The starting design was a helical minibinder of 93 residues, and the prediction could not place it with any confidence on its target, the putative N-acetyltransferase YsnE from Bacteroidota.

Target sequence: MIQLIRTDSGNKDFIELVKHLDADLAEKDGDDHAFYNQFNKIDKIKFVVVAYESGKPLGCGAIKEFDPVTMEVKRMFVHHENRGKGIASKILSELENWAKELSFSKCVLETGKRQKEAIELYKKNNYQLISNYGQYIGVENSLCFEKELK

Starting binder: SEEEREERDERLADRMEEAFRQFLAWRKTGRGAEAIVSRLRSLRSQVGEFSPEIRDLFRDLLAYLLKNEAFRELVARDFPEDFAAFLEFIEEQ

This is the structural model for those sequences.
Amino acid sequence: MIQLIRTDSGNKDFIELVKHLDADLAEKDGDDHAFYNQFNKIDKIKFVVVAYESGKPLGCGAIKEFDPVTMEVKRMFVHHENRGKGIASKILSELENWAKELSFSKCVLETGKRQKEAIELYKKNNYQLISNYGQYIGVENSLCFEKELK
Amino acid sequence: SEEEREERDERLADRMEEAFRQFLAWRKTGRGAEAIVSRLRSLRSQVGEFSPEIRDLFRDLLAYLLKNEAFRELVARDFPEDFAAFLEFIEEQ
């Protein structure tokens, strides 16, 4: 049974899971991890969901205010061995429900053009492709999506 | 206000983390140095908005990236004005 837990960026399981977002890119020595931890001291996220099965963390996601009516979905990750079980969709749905409870009416996000699994996830969950926003304006390899929450 | 400063700090830290992730990708692929330098230049242009903590973090970020000899040589060769500006920032801290 998959359990979804609402938490924040101080959750130790979330911290460990987000390291895997860059696992293919990070060096194995301690310098990258130590430096990465400096960002976590400042960039606190209040709205984090971690998915568990029998106490084992399987994946996570987060939302952060983008503007007064819009939450940005960030830090979506599910371990490769746990993919294909609908876990990412469950996390995303919980984040969207949470955004609605907080009176936000829209979610936005960015993903890379080569992230086929992520693109399919967002399309399946009724996200629509939009023009790139914010720092992604002019970034050819970024795709931005939005969803009105109803 | 304290809340506005905290929100600004969080936004700046997120952008620095993105630059760091791009650096990790560059270290693996050799590609994307221009995007990294462009982000660092943009961040440096906002130094007037930096809290002491954010200033320290940006200095540490610049120092960490330029510690990589291949990256340092690339930036010095291909982006000399940015290189000079980054070194000046590191020295001032």

All structures here were predicted, and every binding outcome was computed from them rather than measured. Each step mutated the best design so far.

## Step 1: K28R

The K28R variant was predicted to bind about as strongly as the starting design. The swap kept a long, positive side chain in helix 1, and the binder had no reliable placement with either lysine or arginine. The mutation was dropped.

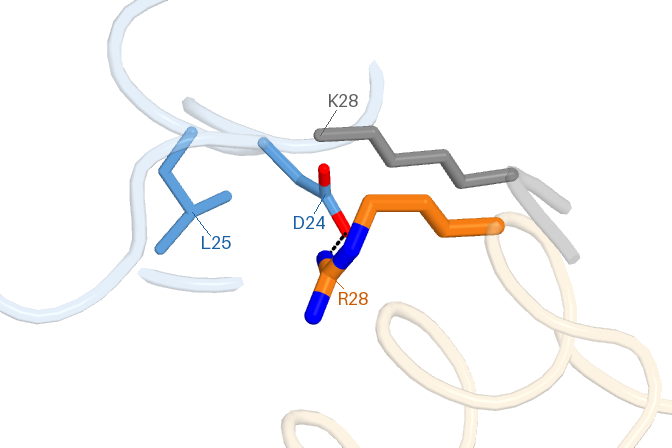
K28R near target D24 and L25, with the old side chain in gray, the new one in orange and target residues in blue. Throughout, dashed lines are the polar contacts of just the one model drawn; the text counts only contacts that most of the models share.

## Step 2: E10N

The model said E10N left the interface about as good as before. The shorter, neutral asparagine in helix 1 lay against target D43 and hydrogen bonded to the backbone of target K44. Removing an acid next to an aspartate is chemically sensible, but these contacts brought no clear gain, so E10 stayed.

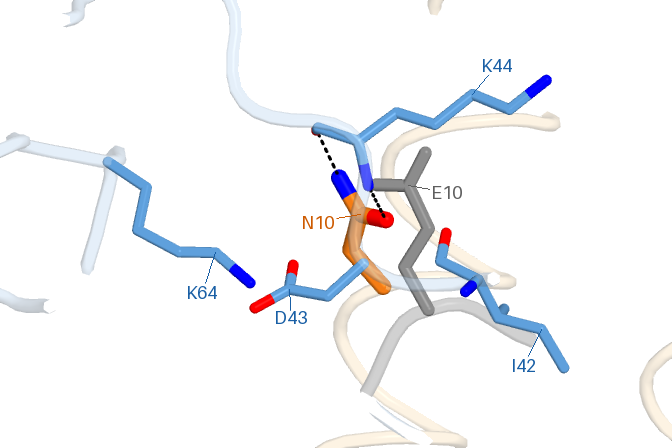
E10N with target I42, D43, K44 and K64.

## Step 3: D14H

D14H, placed in the starting design, left predicted binding about where it was. A small acid in helix 1 became a larger, mostly neutral ring, and the binder still had no dependable pose from which to read contacts. It was not kept.

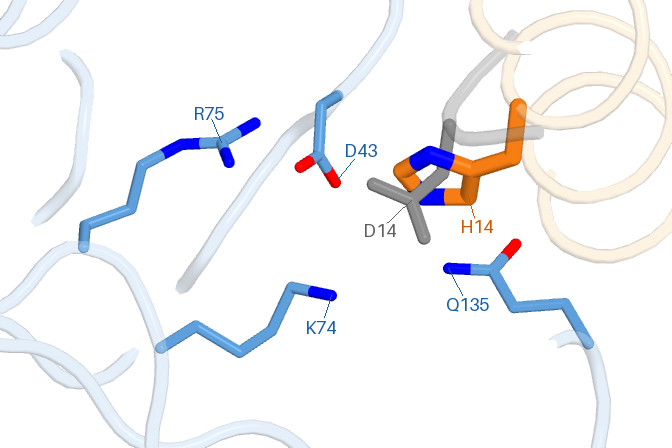
D14H with target D43, K74, R75 and Q135.

## Step 4: E17D/R39L

With E17D/R39L introduced, the predicted affinity fell. One mutation shortened an acid in helix 1, and the other replaced a positive side chain in helix 2 with a hydrophobic one. Neither design docked convincingly, and the loss could not be assigned to either mutation alone. Both were discarded.

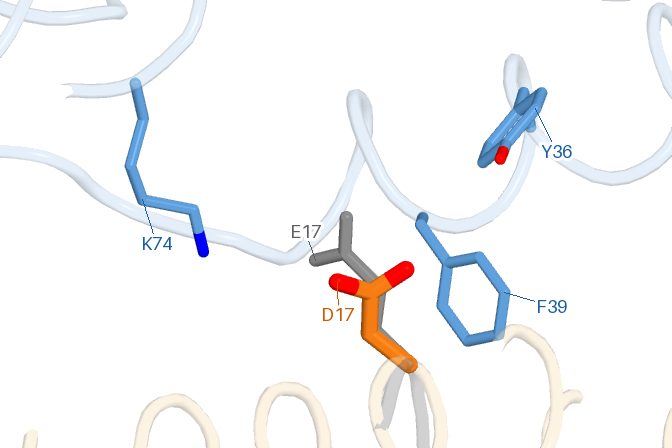
E17D with target Y36, F39 and K74, the old binder laid onto the new pose.

## Step 5: Y64G

In the Y64G variant, modelled binding was weaker than in the starting design, so Y64 stayed. There were no trustworthy contacts to compare. Glycine removes a large aromatic surface and tends to destabilize helices, and either effect could have mattered here in helix 3.

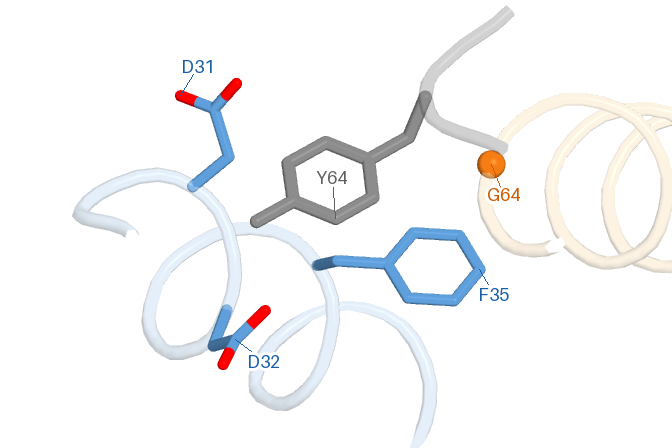
Y64G with target D31, D32 and F35.

## Step 6: L57I

According to the model, L57I made little difference to the interface. Isoleucine preserved the size and hydrophobicity of this helix 3 residue while moving its branch nearer the backbone. The pose remained uncertain, and leucine was retained.

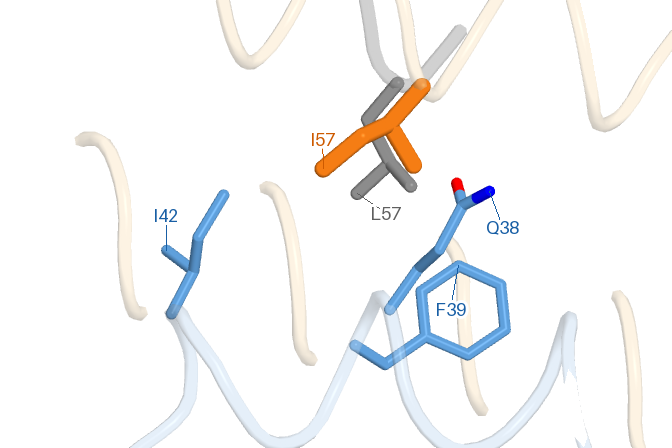
L57I with target Q38, F39 and I42.

## Step 7: E10Q/R27E

Putting E10Q/R27E into the starting design left computed binding roughly unchanged. The pair neutralized an acid and reversed a positive charge in helix 1 without settling the binder, and neither was kept. A tie between poorly placed designs says little about what a position tolerates.

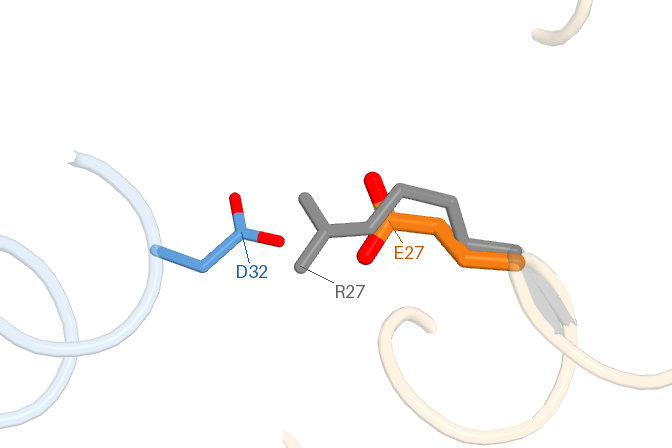
R27E with target D32, the old binder superimposed on the new pose.

## Step 8: E10M

With E10M, the expected affinity held steady. The flexible, nonpolar methionine rested against target D43, whereas the glutamate had no reliable contacts. Its side chain could not donate a hydrogen bond to that carboxylate, which may have limited the value of the contact. The starting design stood.

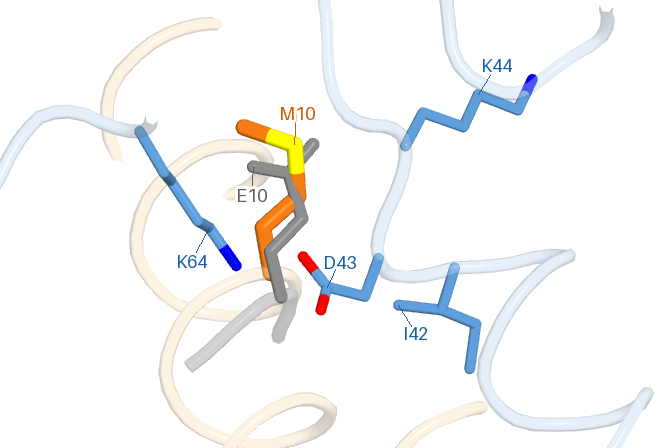
E10M beside target I42, D43, K44 and K64.

## Step 9: R31E

The R31E variant was predicted to hold the target about as well as the starting design did. Reversing the charge in the loop after helix 1 produced a salt bridge with target R114, where no partner could be assigned before. A plausible charge pair was apparently not enough, and R31 stayed.

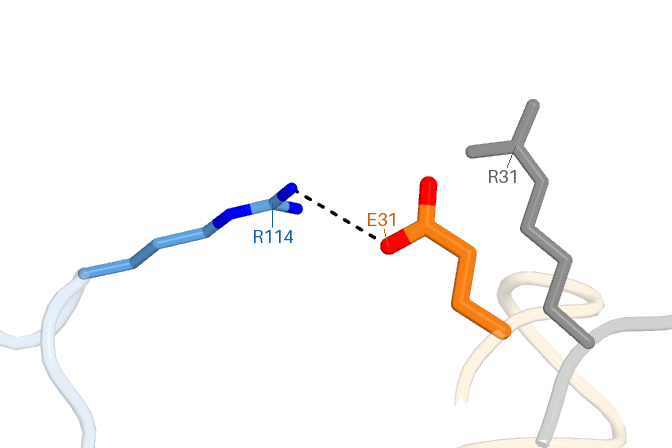
R31E with target R114.

## Step 10: A25W

The model found that A25W neither strengthened nor weakened the interface appreciably. Tryptophan added a large aromatic surface to helix 1, but the binder was still not placed with confidence, so there was no evidence of useful burial. Alanine was retained.

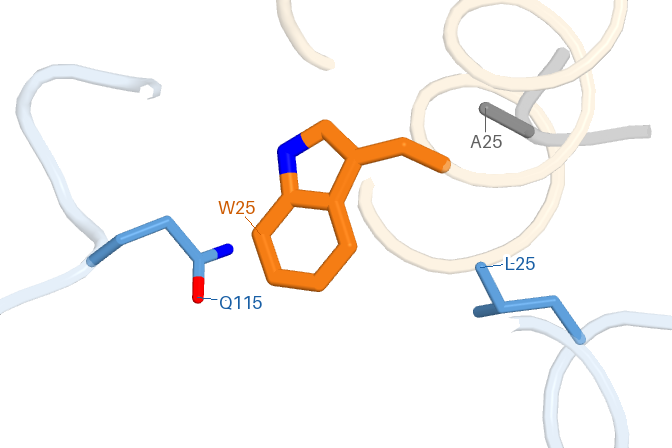
A25W with target L25 and Q115.

## Step 11: E10S

E10S shifted predicted binding favorably and gave a new best design so far. The previously unsettled binder now had a defined pose, with S10 hydrogen bonding to target D43 and K64.

Relief of repulsion from target D43 may have contributed, but asparagine and methionine had also removed the charge without a gain. The likelier distinction was serine's small size and its hydroxyl, which can donate a hydrogen bond to an aspartate while accepting one from a lysine.

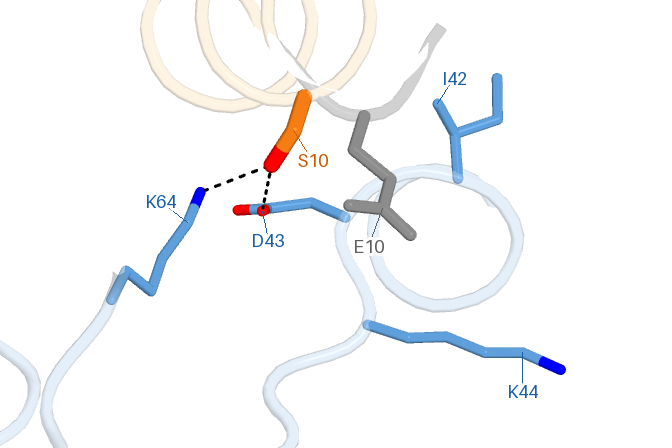
E10S among target I42, D43, K44 and K64.

## Step 12: R11V/R27N

With R11V/R27N added to the E10S design, the computed affinity dropped. In helix 1, binder R11 had only grazed target F66, while binder R27 had formed salt bridges with target D24 and D32, despite the like charge of target K28 nearby. The variant no longer docked reliably. Losing those bridges seemed the more probable cause, although the pair did not separate the two effects. Both arginines stayed.

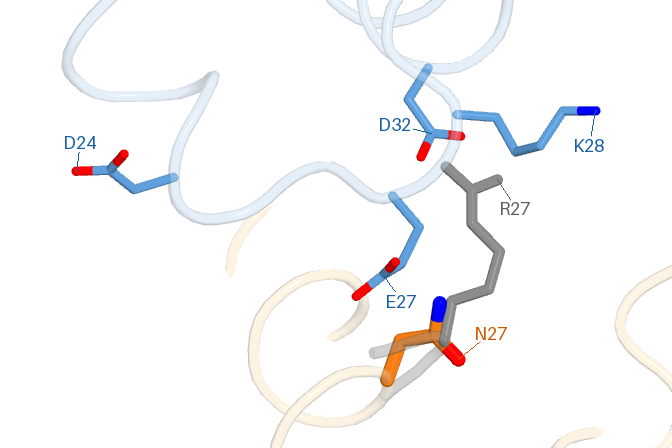
R27N with target D24, E27, K28 and D32.

## Step 13: R27F

In the R27F variant, predicted binding was far weaker than in the best design so far, and it was rejected. Phenylalanine could not replace the salt bridges to target D24 and D32, and confidence in the pose was lost. This single mutation suggested that the acidic patch needed a positive partner. R27E had been part of a tie in step 7, but that background had no settled pose to lose.

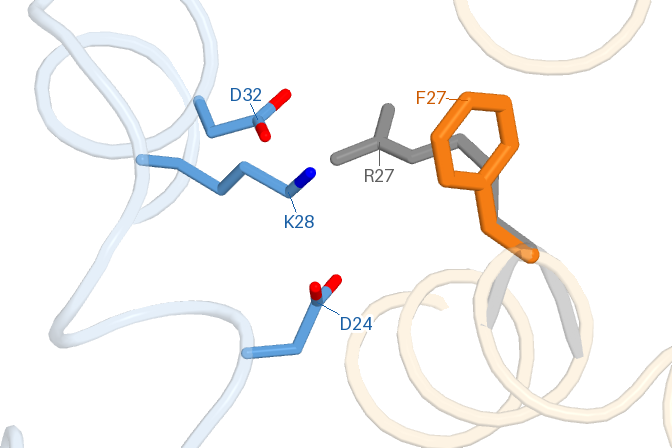
R27F with target D24, K28 and D32, the variant laid onto the earlier design's pose.

## Step 14: A13I/D14S

The model said A13I/D14S strengthened the interface, and both helix 1 mutations were carried forward. A13 had touched target I42 and D43, and the larger isoleucine kept those contacts while reaching target F39. D14 had formed salt bridges with target K74 and R75, close to the like charge of target D43, whereas serine hydrogen bonded to target K74.

Elsewhere, binder R21 gained a salt bridge with target E110, and binder Y64 a hydrogen bond to the backbone of target D31. Binder E17 was no longer close to target D43, and binder I54 lost contact with target I42. This step alone could not show which mutation was responsible for the gain.

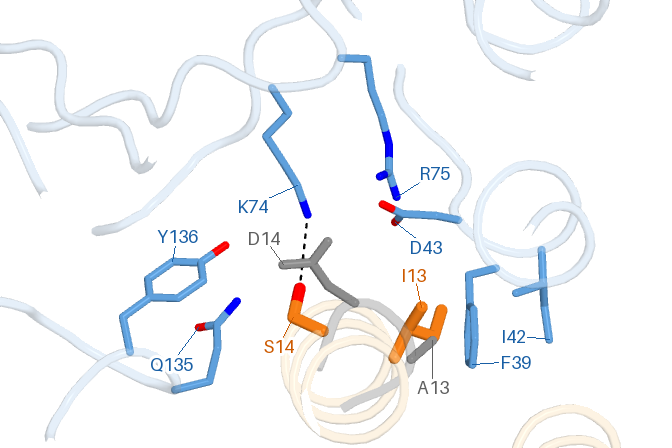
A13I/D14S with target F39, I42, D43, K74, R75, Q135 and Y136.

## Step 15: S14D

S14D, placed in that design, shifted predicted binding strongly for the better and was kept. The restored aspartate exchanged serine's hydrogen bond for salt bridges with target K64 and K74. These apparently outweighed the nearby negative charges of target D43 and E72, as well as the loss of packing between binder R21 and target L25.

The reversion also untangled step 14. The design now differed from the step 11 version only by A13I, so isoleucine earned the credit, probably through added hydrophobic contact, and D14S had been a cost hidden inside a favorable pair.

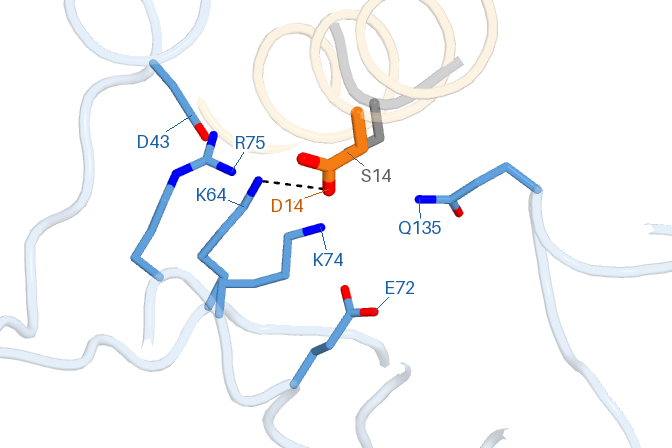
S14D with target D43, K64, E72, K74, R75 and Q135.

## Step 16: E88A

With E88A introduced, the modelled affinity stayed about level. Neither glutamate nor alanine at this helix 5 position made any persistent contact with the target, which fitted the lack of effect. The mutation was not carried forward.

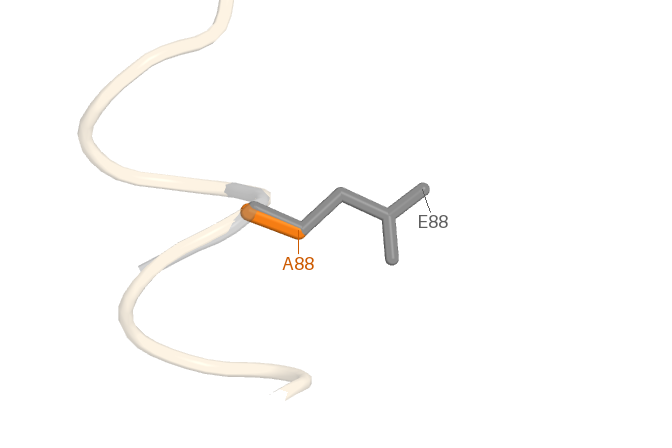
E88A, with no target residue close enough to be drawn.

## Step 17: E18A

The E18A variant was predicted to bind more strongly, and it became the best design so far. In helix 1, glutamate had lain against target Q135 and Y136, and alanine kept only the Q135 contact. The gains appeared elsewhere: binder R31 formed a salt bridge with target E140, and binder R39 hydrogen bonded to the backbone of target I137. Trimming a long, charged side chain may have let this target loop fit better against the binder.

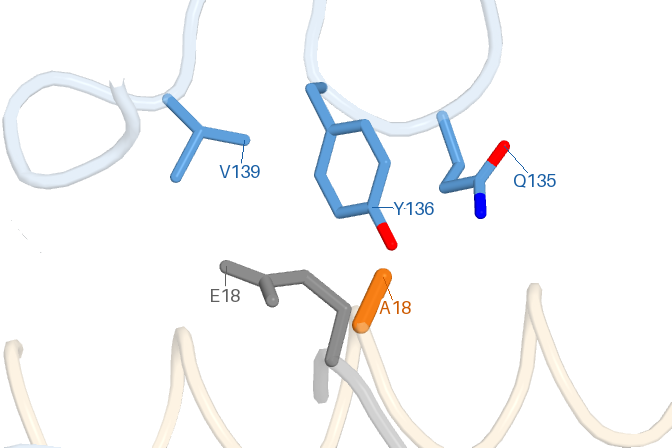
E18A with target Q135, Y136 and V139.

## Step 18: D60A

In the model, D60A left the interface essentially intact. Aspartate and alanine both sat against target F35 from helix 3, suggesting that this contact did not depend on the carboxylate. With no clear gain, D60 stayed.

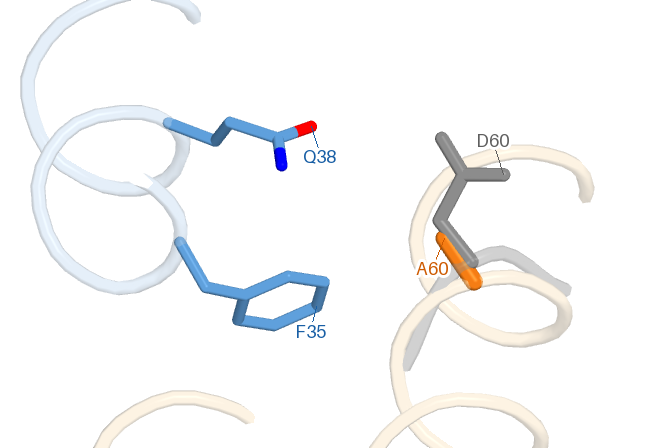
D60A with target F35 and Q38.

## The resulting design

The overall best was the step 17 design, which carried E10S/A13I/E18A. Its predicted binding was far better than that of the start, and its interface was modelled with confidence.

Final binder: SEEEREERDSRLIDRMEAAFRQFLAWRKTGRGAEAIVSRLRSLRSQVGEFSPEIRDLFRDLLAYLLKNEAFRELVARDFPEDFAAFLEFIEEQ

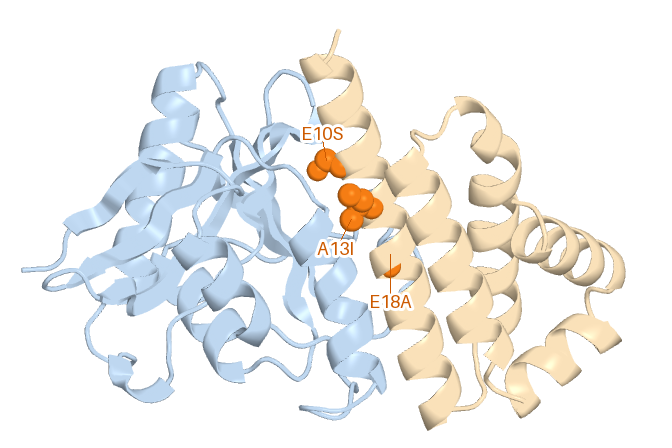
The whole final complex, with the target in pale blue, the binder in pale orange and the side chains that differ from the start as orange spheres.

## What this target wants

The predictions favored an interface carried by helix 1 and supported by helix 3. The best-supported choices on the binder were a small hydroxyl at position 10 for target D43 and K64, a branched hydrophobe at 13 for target F39 and I42, an aspartate at 14 for target K64 and K74, a small residue at 18 beside target Q135, and an arginine at 27 for target D32.

Other preferences rested mainly on the final model. Binder M16, F20, L57, L61 and Y64 covered the aromatic patch around target F35 and F39, which suited hydrophobic side chains. Around it, binder E17, R21 and R31 paired with the opposite charges of target R75, E110 and E140, respectively.

The predictions argued against phenylalanine at binder position 27, serine at 14, glycine at 64, and glutamate at 10 or 18. They also disfavored E17D/R39L and R11V/R27N as pairs, and gave no clear reward for replacing the acids at 60 or 88 with alanine.